Designing a minibinder against a Lachnospiraceae spore cortex-lytic protein

This site on a spore cortex-lytic protein from Lachnospiraceae sets nonpolar side chains beside an acidic helix and stretches of exposed backbone. A binder has to cover the greasy surface without leaving charges or hydrogen-bonding groups buried and unpaired. All structures and binding effects described here are computed predictions, not experimental findings.

Target sequence: MFSEHTQTKTAPIATSSPAAEESQPYVFYYKDGQAVSWEDVTDAWAAEAGIQKRYALTDAERLEIAQVLTAEAGGEPFAGKIAVAQCILQTCEDEGIRPDEVLRVYAYSKRRPEPTQEALEAVQDVFDFGIVATTEPIKYFYAPALTDSEWHESQIYVMTINGHRFFKEATE

Starting binder, 69 residues: EEEEEEEEITEEEFEELEEESIELRDKLFELFQKMQFSDDEELRAEYDELKPEYIKVKLKIMRYKKRNQ

Computed backbone of the complex, before any changes:
Amino acid sequence: MFSEHTQTKTAPIATSSPAAEESQPYVFYYKDGQAVSWEDVTDAWAAEAGIQKRYALTDAERLEIAQVLTAEAGGEPFAGKIAVAQCILQTCEDEGIRPDEVLRVYAYSKRRPEPTQEALEAVQDVFDFGIVATTEPIKYFYAPALTDSEWHESQIYVMTINGHRFFKEATE
Amino acid sequence: EEEEEEEEITEEEFEELEEESIELRDKLFELFQKMQFSDDEELRAEYDELKPEYIKVKLKIMRYKKRNQ
Repeated sequence: MFSEHTQTKTAPIATSSPAAEESQPYVFYYKDGQAVSWEDVTDAWAAEAGIQKRYALTDAERLEIAQVLTAEAGGEPFAGKIAVAQCILQTCEDEGIRPDEVLRVYAYSKRRPEPTQEALEAVQDVFDFGIVATTEPIKYFYAPALTDSEWHESQIYVMTINGHRFFKEATE
Repeated sequence: EEEEEEEEITEEEFEELEEESIELRDKLFELFQKMQFSDDEELRAEYDELKPEYIKVKLKIMRYKKRNQ
């Protein structure tokens, strides 16, 4: 019987990746049958309403999160990408750290594939518009088909989306 | 001199928008629940149609709150 570690920083997310190639992703969304940049829509929202985005990202942070979503959830439904982005945002806010540190500390994939349009959209929907997959503060996830995770299962289960089980932090 | 008038909503309209926001959010949650089993084009089209309505309502709510702060 193992004693519990009270401060686990590294979630057991198995990953391997080749060196990522630098790319210039194009973000395309459809509005009234026309492709538009969601960055333009987001800026107009902020200016018109005089409000800030849900969580302001630099361009580099936006790209990296979208790449990680593509690596972690590229084959998952869009709702799963929203949920993974929500986990990253929740951790950023809970711990007061930027996304790059969240991705490193919690052992998110080190692969940086070219991000899909869905991944870029999920980042924008969550971080700019505040759309969430659930009102629960989900923070962790794993794919039980790929690994067993006693650490994740010791957290508070919230929901499953396709191949991923999502959890909120057990606070005692 | 004078006052500048901007388009404003009433407090009653604001309360109606808050109720609408909750209804739209709940519809989004229903779509996400369906997507956990299927990620077909119909579900995605429903999301794409619903999202701008939700964002528009949220923008009106945020504008009211800012002007009344």

The binder begins with two helices against the target. From helix 1, F29 and F32 cover the target's I131–T135 loop and nearby A79 and I82. From helix 2, R44 and K51 face the target's acidic E118, E121 and D125, while I55, L59 and M62 lie along the target's W45, I51 and F129. Each trial alters the running best, initially this design, and every replacement is in the binder.

Trial 1. With Q36F, K51E, I55M and M62E, the binder likely ranks far below the running best. No reliable pose emerges. Binder K51 originally forms salt bridges with target E121 and D125, so a glutamate there plausibly turns attraction into repulsion. The other replacements disturb packing on target I161, W45, F129 and I51, and may share the blame.

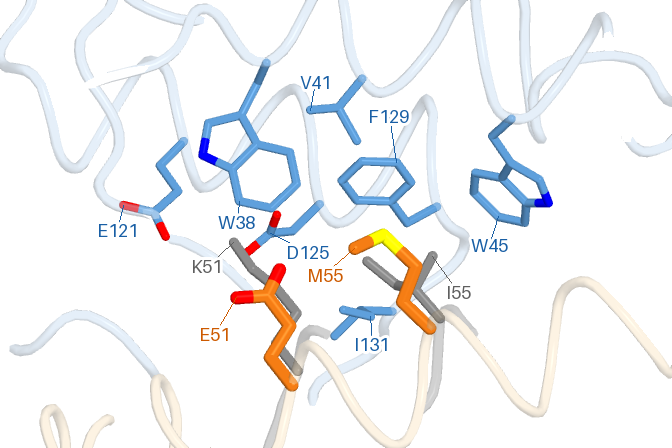
K51E and I55M overlaid on the earlier pose near target W45, E121, D125 and F129, with old side chains gray, new ones orange and target residues blue. These views use one predicted model apiece and draw its polar contacts as dashes; the description keeps to bonds found in a majority of the models.

Trial 2. Introduce Q36S, Y47W, K51Y and M62Q and what you get is a steep predicted decline in binding. The binder has no dependable placement. Tryptophan lacks the hydroxyl with which binder Y47 can hydrogen-bond to target D125, and tyrosine lacks the charge of K51, so that aspartate may lose both partners.

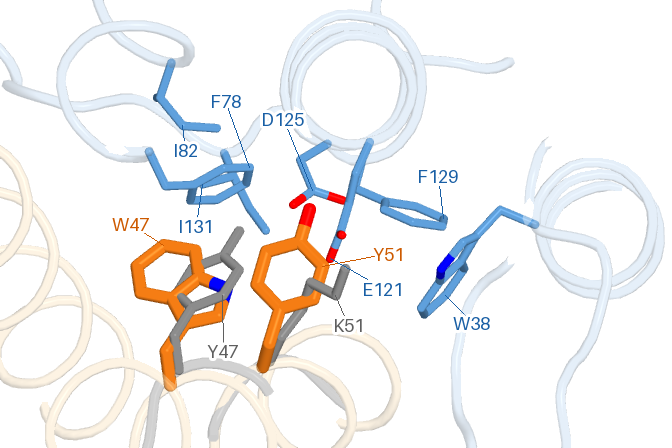
K51Y and Y47W overlaid on the earlier pose near target F78, E121 and D125.

Trial 3. F29R, F32D, K51R and K58R, compared with the running best, are predicted to reduce affinity sharply. The binder docks differently: its R51 moves to target A49–I51, its R58 takes over target E121 and D125, and its D32 pairs with target K53 but sits near target D128, a like charge. Putting charges in place of two phenylalanines probably undermines the nonpolar face of helix 1.

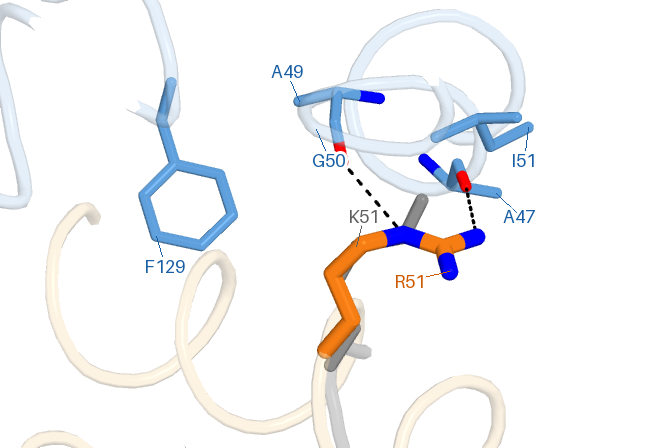
K51R near target A47, A49, I51 and F129, with the old binder overlaid on the new pose.

Trial 4. Carrying D39L, K51S, L59P and M62L, the binder is predicted to be impaired in binding relative to the running best. The pose changes, with binder S51 hydrogen-bonding to the backbone of target V132 instead of pairing with the acids. Binder P59 leaves the target's W45 and I51 for F78, and proline may also distort helix 2.

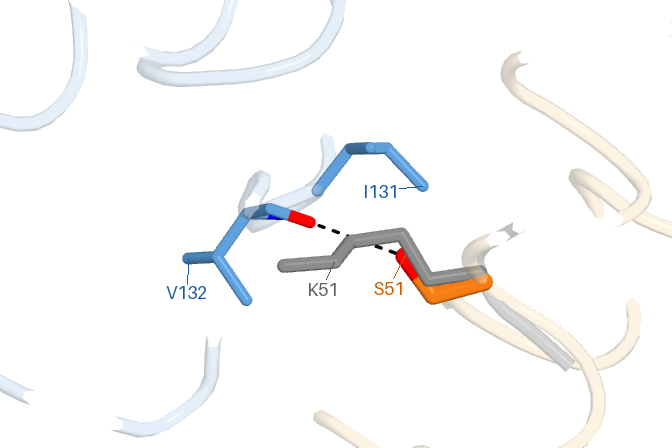
K51S near target I131 and V132, with the old binder overlaid on the new pose.

Trial 5. As a result of K51H and L59Q, much of the predicted affinity is lost. No convincing complex forms in the model. Histidine is shorter than lysine and mostly neutral, a poor substitute beside the acids, while glutamine puts a polar group where binder L59 meets target W45, A49 and I51. Either could be responsible.

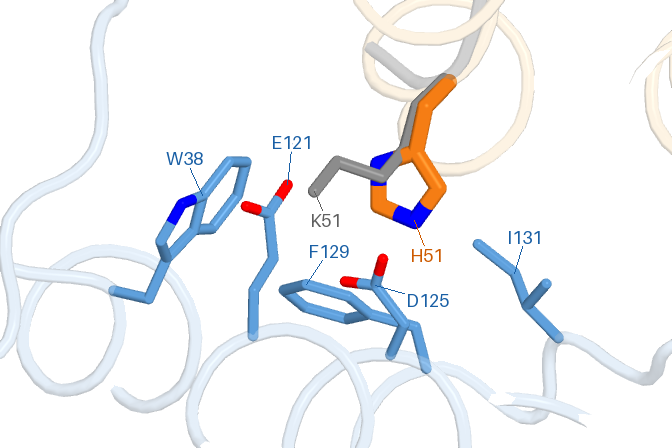
K51H overlaid on the earlier pose near target E121, D125 and I131.

Trial 6. With M35G, D39K, K60L and K66A, the binder likely ranks well beneath the running best. Its placement is uncertain, even though D39K removes a like charge near target E118. Glycine gives up the packing of binder M35 on target A79 and may loosen helix 1, and K66A removes a side chain that reaches target G50.

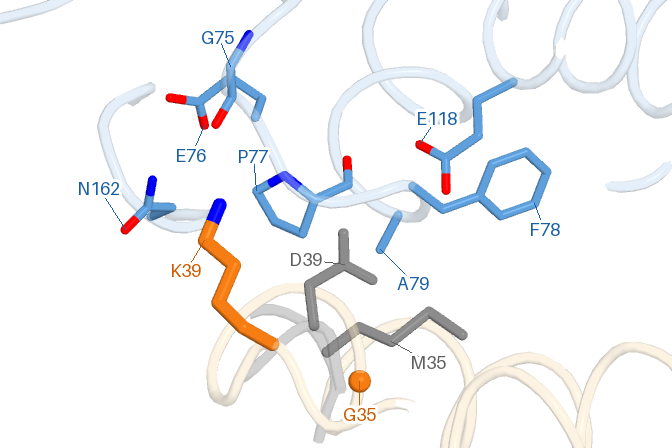
M35G and D39K overlaid on the earlier pose near target F78, A79 and E118.

Trial 7. Introduce D39E, R44H, K51R and K58R and the expected result is a large decline in binding. No pose can be trusted. Binder R44 normally lies on target F78 and pairs with target E118 and E121, a job for which histidine probably lacks the reach and charge. Keeping positive charges at binder positions 51 and 58 does not save this combination.

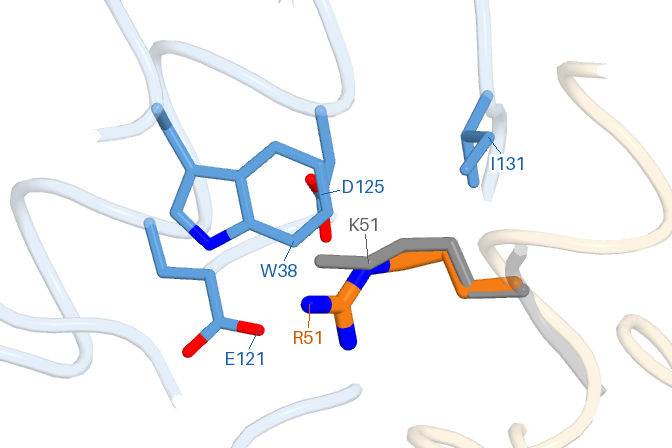
K51R overlaid on the earlier pose near target E121, D125 and I131.

Trial 8. Q36A and D39E, compared with the running best, are predicted to enhance affinity. Binder A36, on helix 1, still packs on target I161 and gains a backbone-to-backbone hydrogen bond with target N162, perhaps because a small side chain allows a closer approach. In the binder's loop, E39 no longer holds its charge near target E118. Either may help, and both are carried forward.

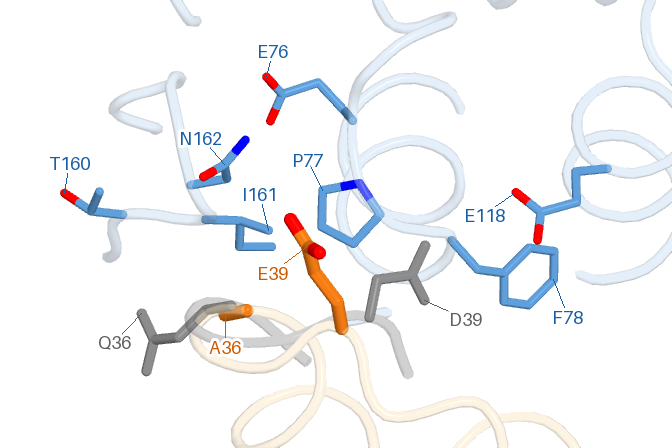
Q36A and D39E near target E118, I161 and N162.

Trial 9. Carrying E7N, R44L, K51V and K56I, the binder is predicted to be severely impaired in binding. It finds no credible pose. Leucine and valine can supply nonpolar surface, but neither can replace the salt bridges from binder R44 and K51 to the target's acidic helix, which is the likeliest explanation.

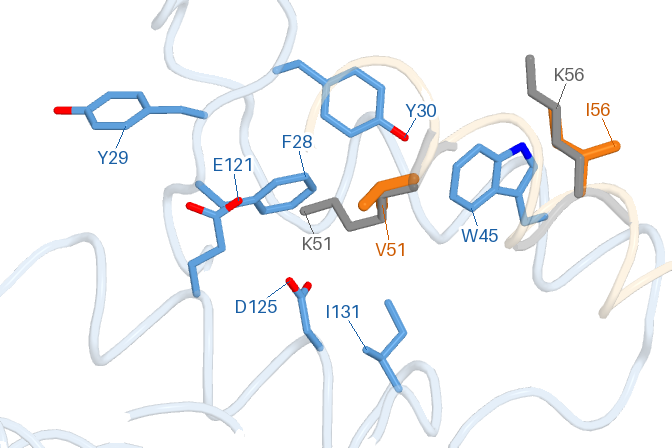
K51V and K56I overlaid on the earlier pose near target Y30, W45, E121 and D125.

Trial 10. As a result of F32L, P52T, M62T and R63H, predicted affinity falls a long way. Binder L32 keeps target F78, A79, I82 and I131 but lets go of V132 and A133. The helix 2 replacements give up packing on target Y30, I51 and E48. The pose slips, also breaking the bond from binder A36 to target N162 and the salt bridge from binder K51 to target E121, so the damage is widely spread.

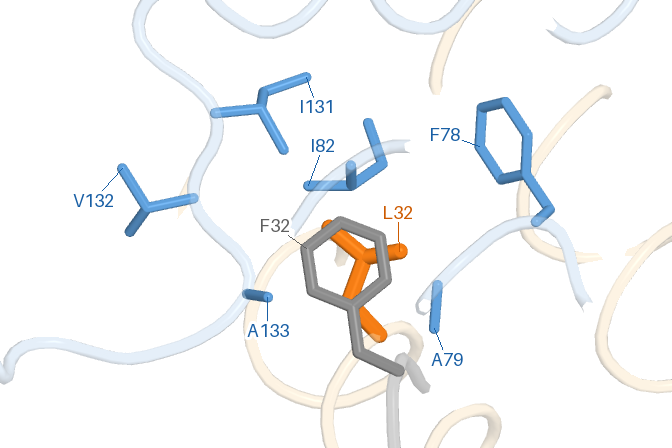
F32L near target F78, A79, I82 and I131–A133.

Trial 11. With R25Y, K51L, P52W and Y54F, the binder likely ranks far below the running best. No pose is well supported. Leucine might mimic the packing of binder K51 on target I131, but it cannot pair with the acids. A bulky tryptophan where binder P52 meets target Y30 could add to the trouble.

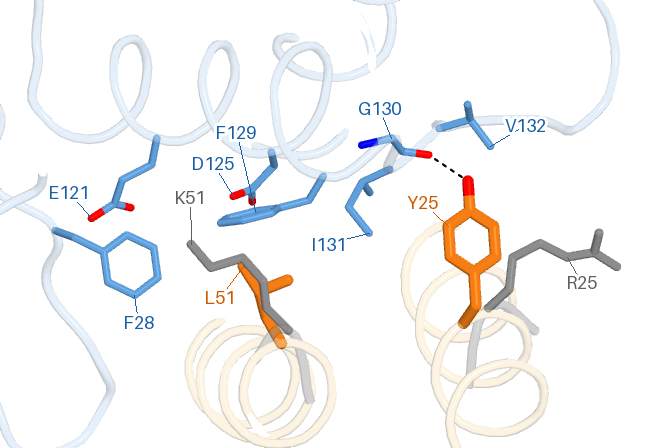
K51L and R25Y near target E121, D125, F129 and I131.

Trial 12. Introduce S21A and A36Q and what you get is a large predicted drop in binding. Binder position 21 has no lasting target contact before or after. The restored Q36 keeps the backbone bond to target N162 but loses packing on target I161, and binder F32 and M35 come off target F78. Looser helix 1 packing may contribute, though these contacts hardly explain so large a drop.

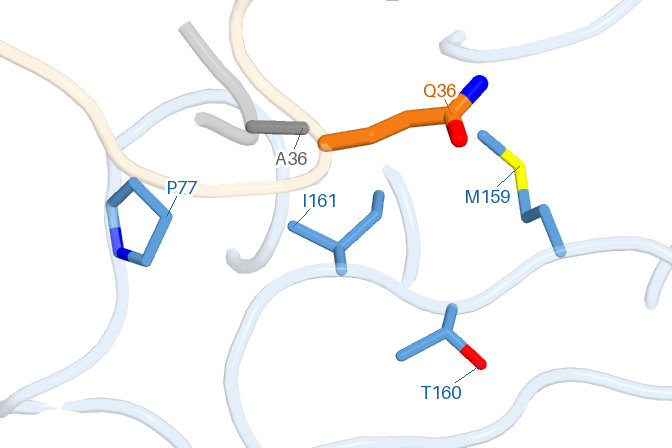
A36Q near target P77 and M159–I161.

Trial 13. F32I and M62D, compared with the running best, are predicted to strengthen binding. The smaller binder I32 keeps target F78, A79 and A133, while D62, on helix 2, stays on target I51 and adds a hydrogen bond to the backbone of target Q52. As the pose shifts, binder Q33 and K58 bond to the backbone of target A133 and Q52, respectively. These gains apparently outweigh losses that include the N162 bond, and both replacements are kept.

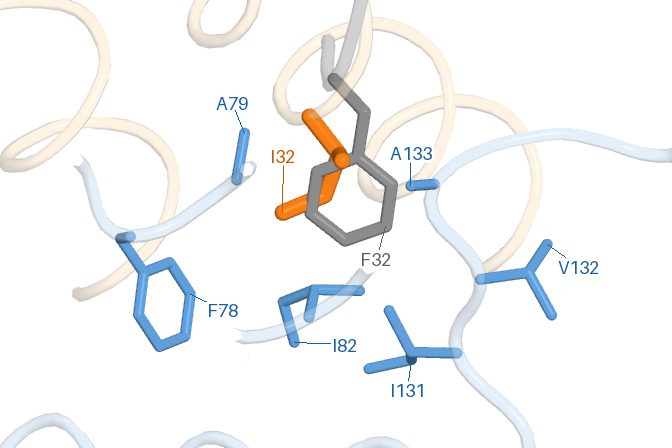
F32I near target F78, A79, I82 and A133.

Trial 14. Carrying R25H and A36Q, the binder is predicted to be essentially unchanged in binding. Binder H25, on helix 1, reaches the backbone of target F129 and G130, where R25 has no steady contact. The pose shifts, and binder Q36 packs on target I161 while taking over the bond to target A133 from Q33. Glutamine thus seems tolerable here in some settings, but neither replacement is kept.

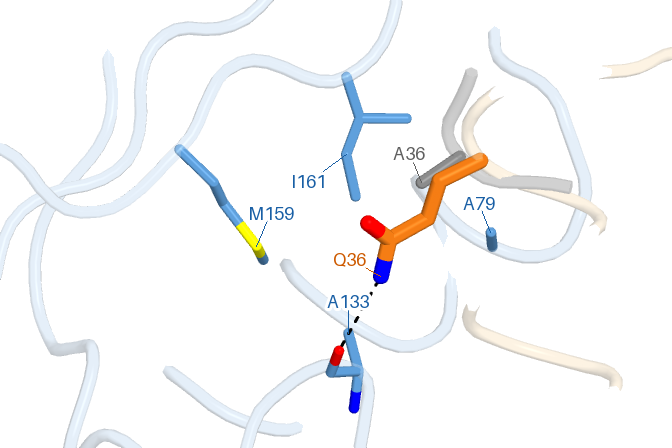
A36Q near target A79, A133, M159 and I161.

Trial 15. As a result of Y54N and R63H, a great deal of predicted affinity is lost. Binder position 54 only grazes target F129 before and after, H63 loses the faint contact of R63 with target E48–G50, and the pose moves. Such marginal contacts do not explain the outcome, although losing the aromatic ring might weaken the binder's own packing.

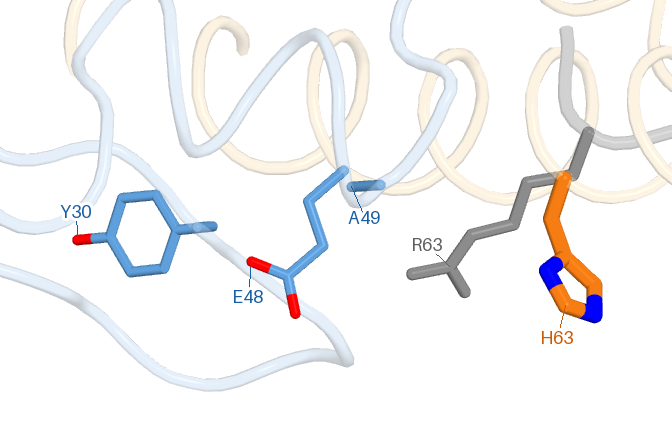
R63H near target Y30, E48 and A49.

Trial 16. With E4Q, I32P, Q33L and K51Y, the binder likely ranks far behind the running best. Its position on the target is unresolved. Proline probably disrupts helix 1 where it meets target F78 and A79, leucine cannot make the side-chain hydrogen bond of binder Q33, and tyrosine forfeits the salt bridge to target D125.

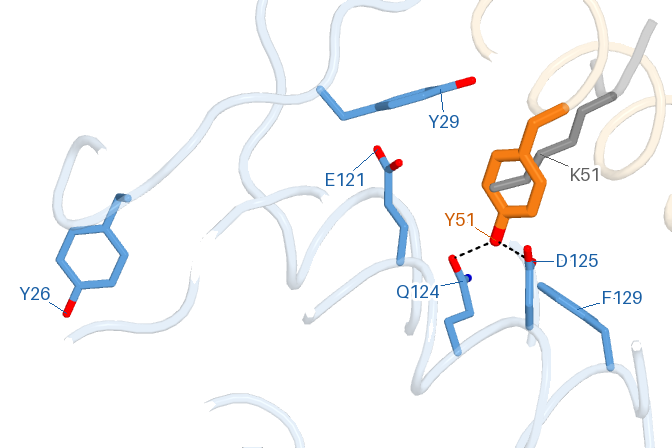
K51Y overlaid on the earlier pose near target E121, Q124, D125 and F129.

Trial 17. Introduce E6N, R25H, F29V and Y54F and what you get is a predicted improvement in binding. Binder H25 hydrogen-bonds to the backbone of target G130, V29 keeps only target V132, and F54 packs on target F129 and I131, while N6 makes no steady contact. Binder I32 leaves target F78, but binder L28, Y47 and K51 all gain packing on target I131. Better burial of that isoleucine may explain the gain, though no replacement is tested alone. All four are kept.

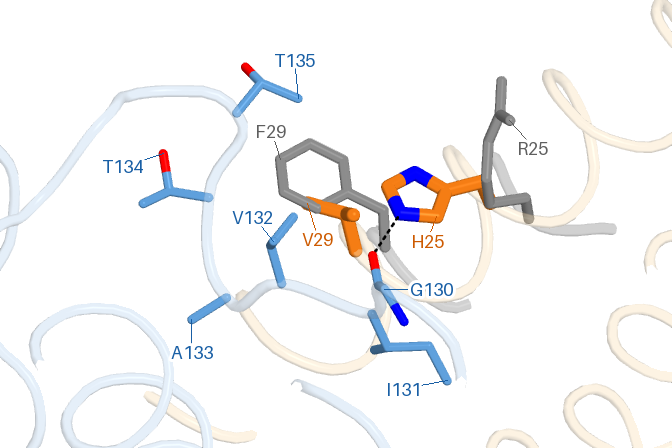
F29V and R25H near target G130–T135.

The best design overall comes from trial 17 and carries E6N, R25H, F29V, F32I, Q36A, D39E, Y54F and M62D. It is predicted to bind far better than the start, with a confidently modelled interface.

Final binder: EEEEENEEITEEEFEELEEESIELHDKLVELIQKMAFSEDEELRAEYDELKPEFIKVKLKIDRYKKRNQ

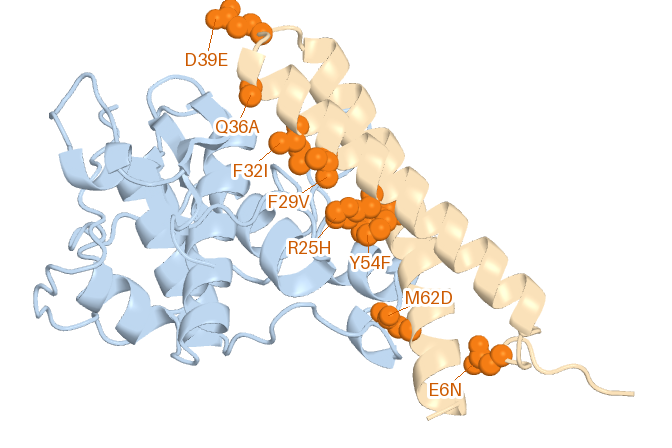
The final complex, with the target pale blue, the binder pale orange and side chains that differ from the start as orange spheres.

The predictions favor long, positive side chains facing target E118, E121 and D125, supplied by binder R44 and K51, with Y47 hydrogen-bonding to D125. Every variant that replaces R44 or K51 fares worse, even with arginine at 51, although other replacements always accompany the change.

They also favor close nonpolar packing: binder L28, Y47 and F54 around target I131, F54 and I55 on target F129, and L59 on target I51. On helix 1, compact side chains suffice, with binder V29 on target V132, I32 on target A79 and I82, and A36 on target I161. At the edges, the preferred design uses binder H25, Q33, K58 and D62 to hydrogen-bond with the target backbone at G130, A133 and Q52.

The combinations they disfavor strip positive charge from opposite the acidic helix, put charges at binder positions 29 and 32, introduce proline or glycine into the contacting helices, or replace the aromatic ring at binder position 54 with a small polar group.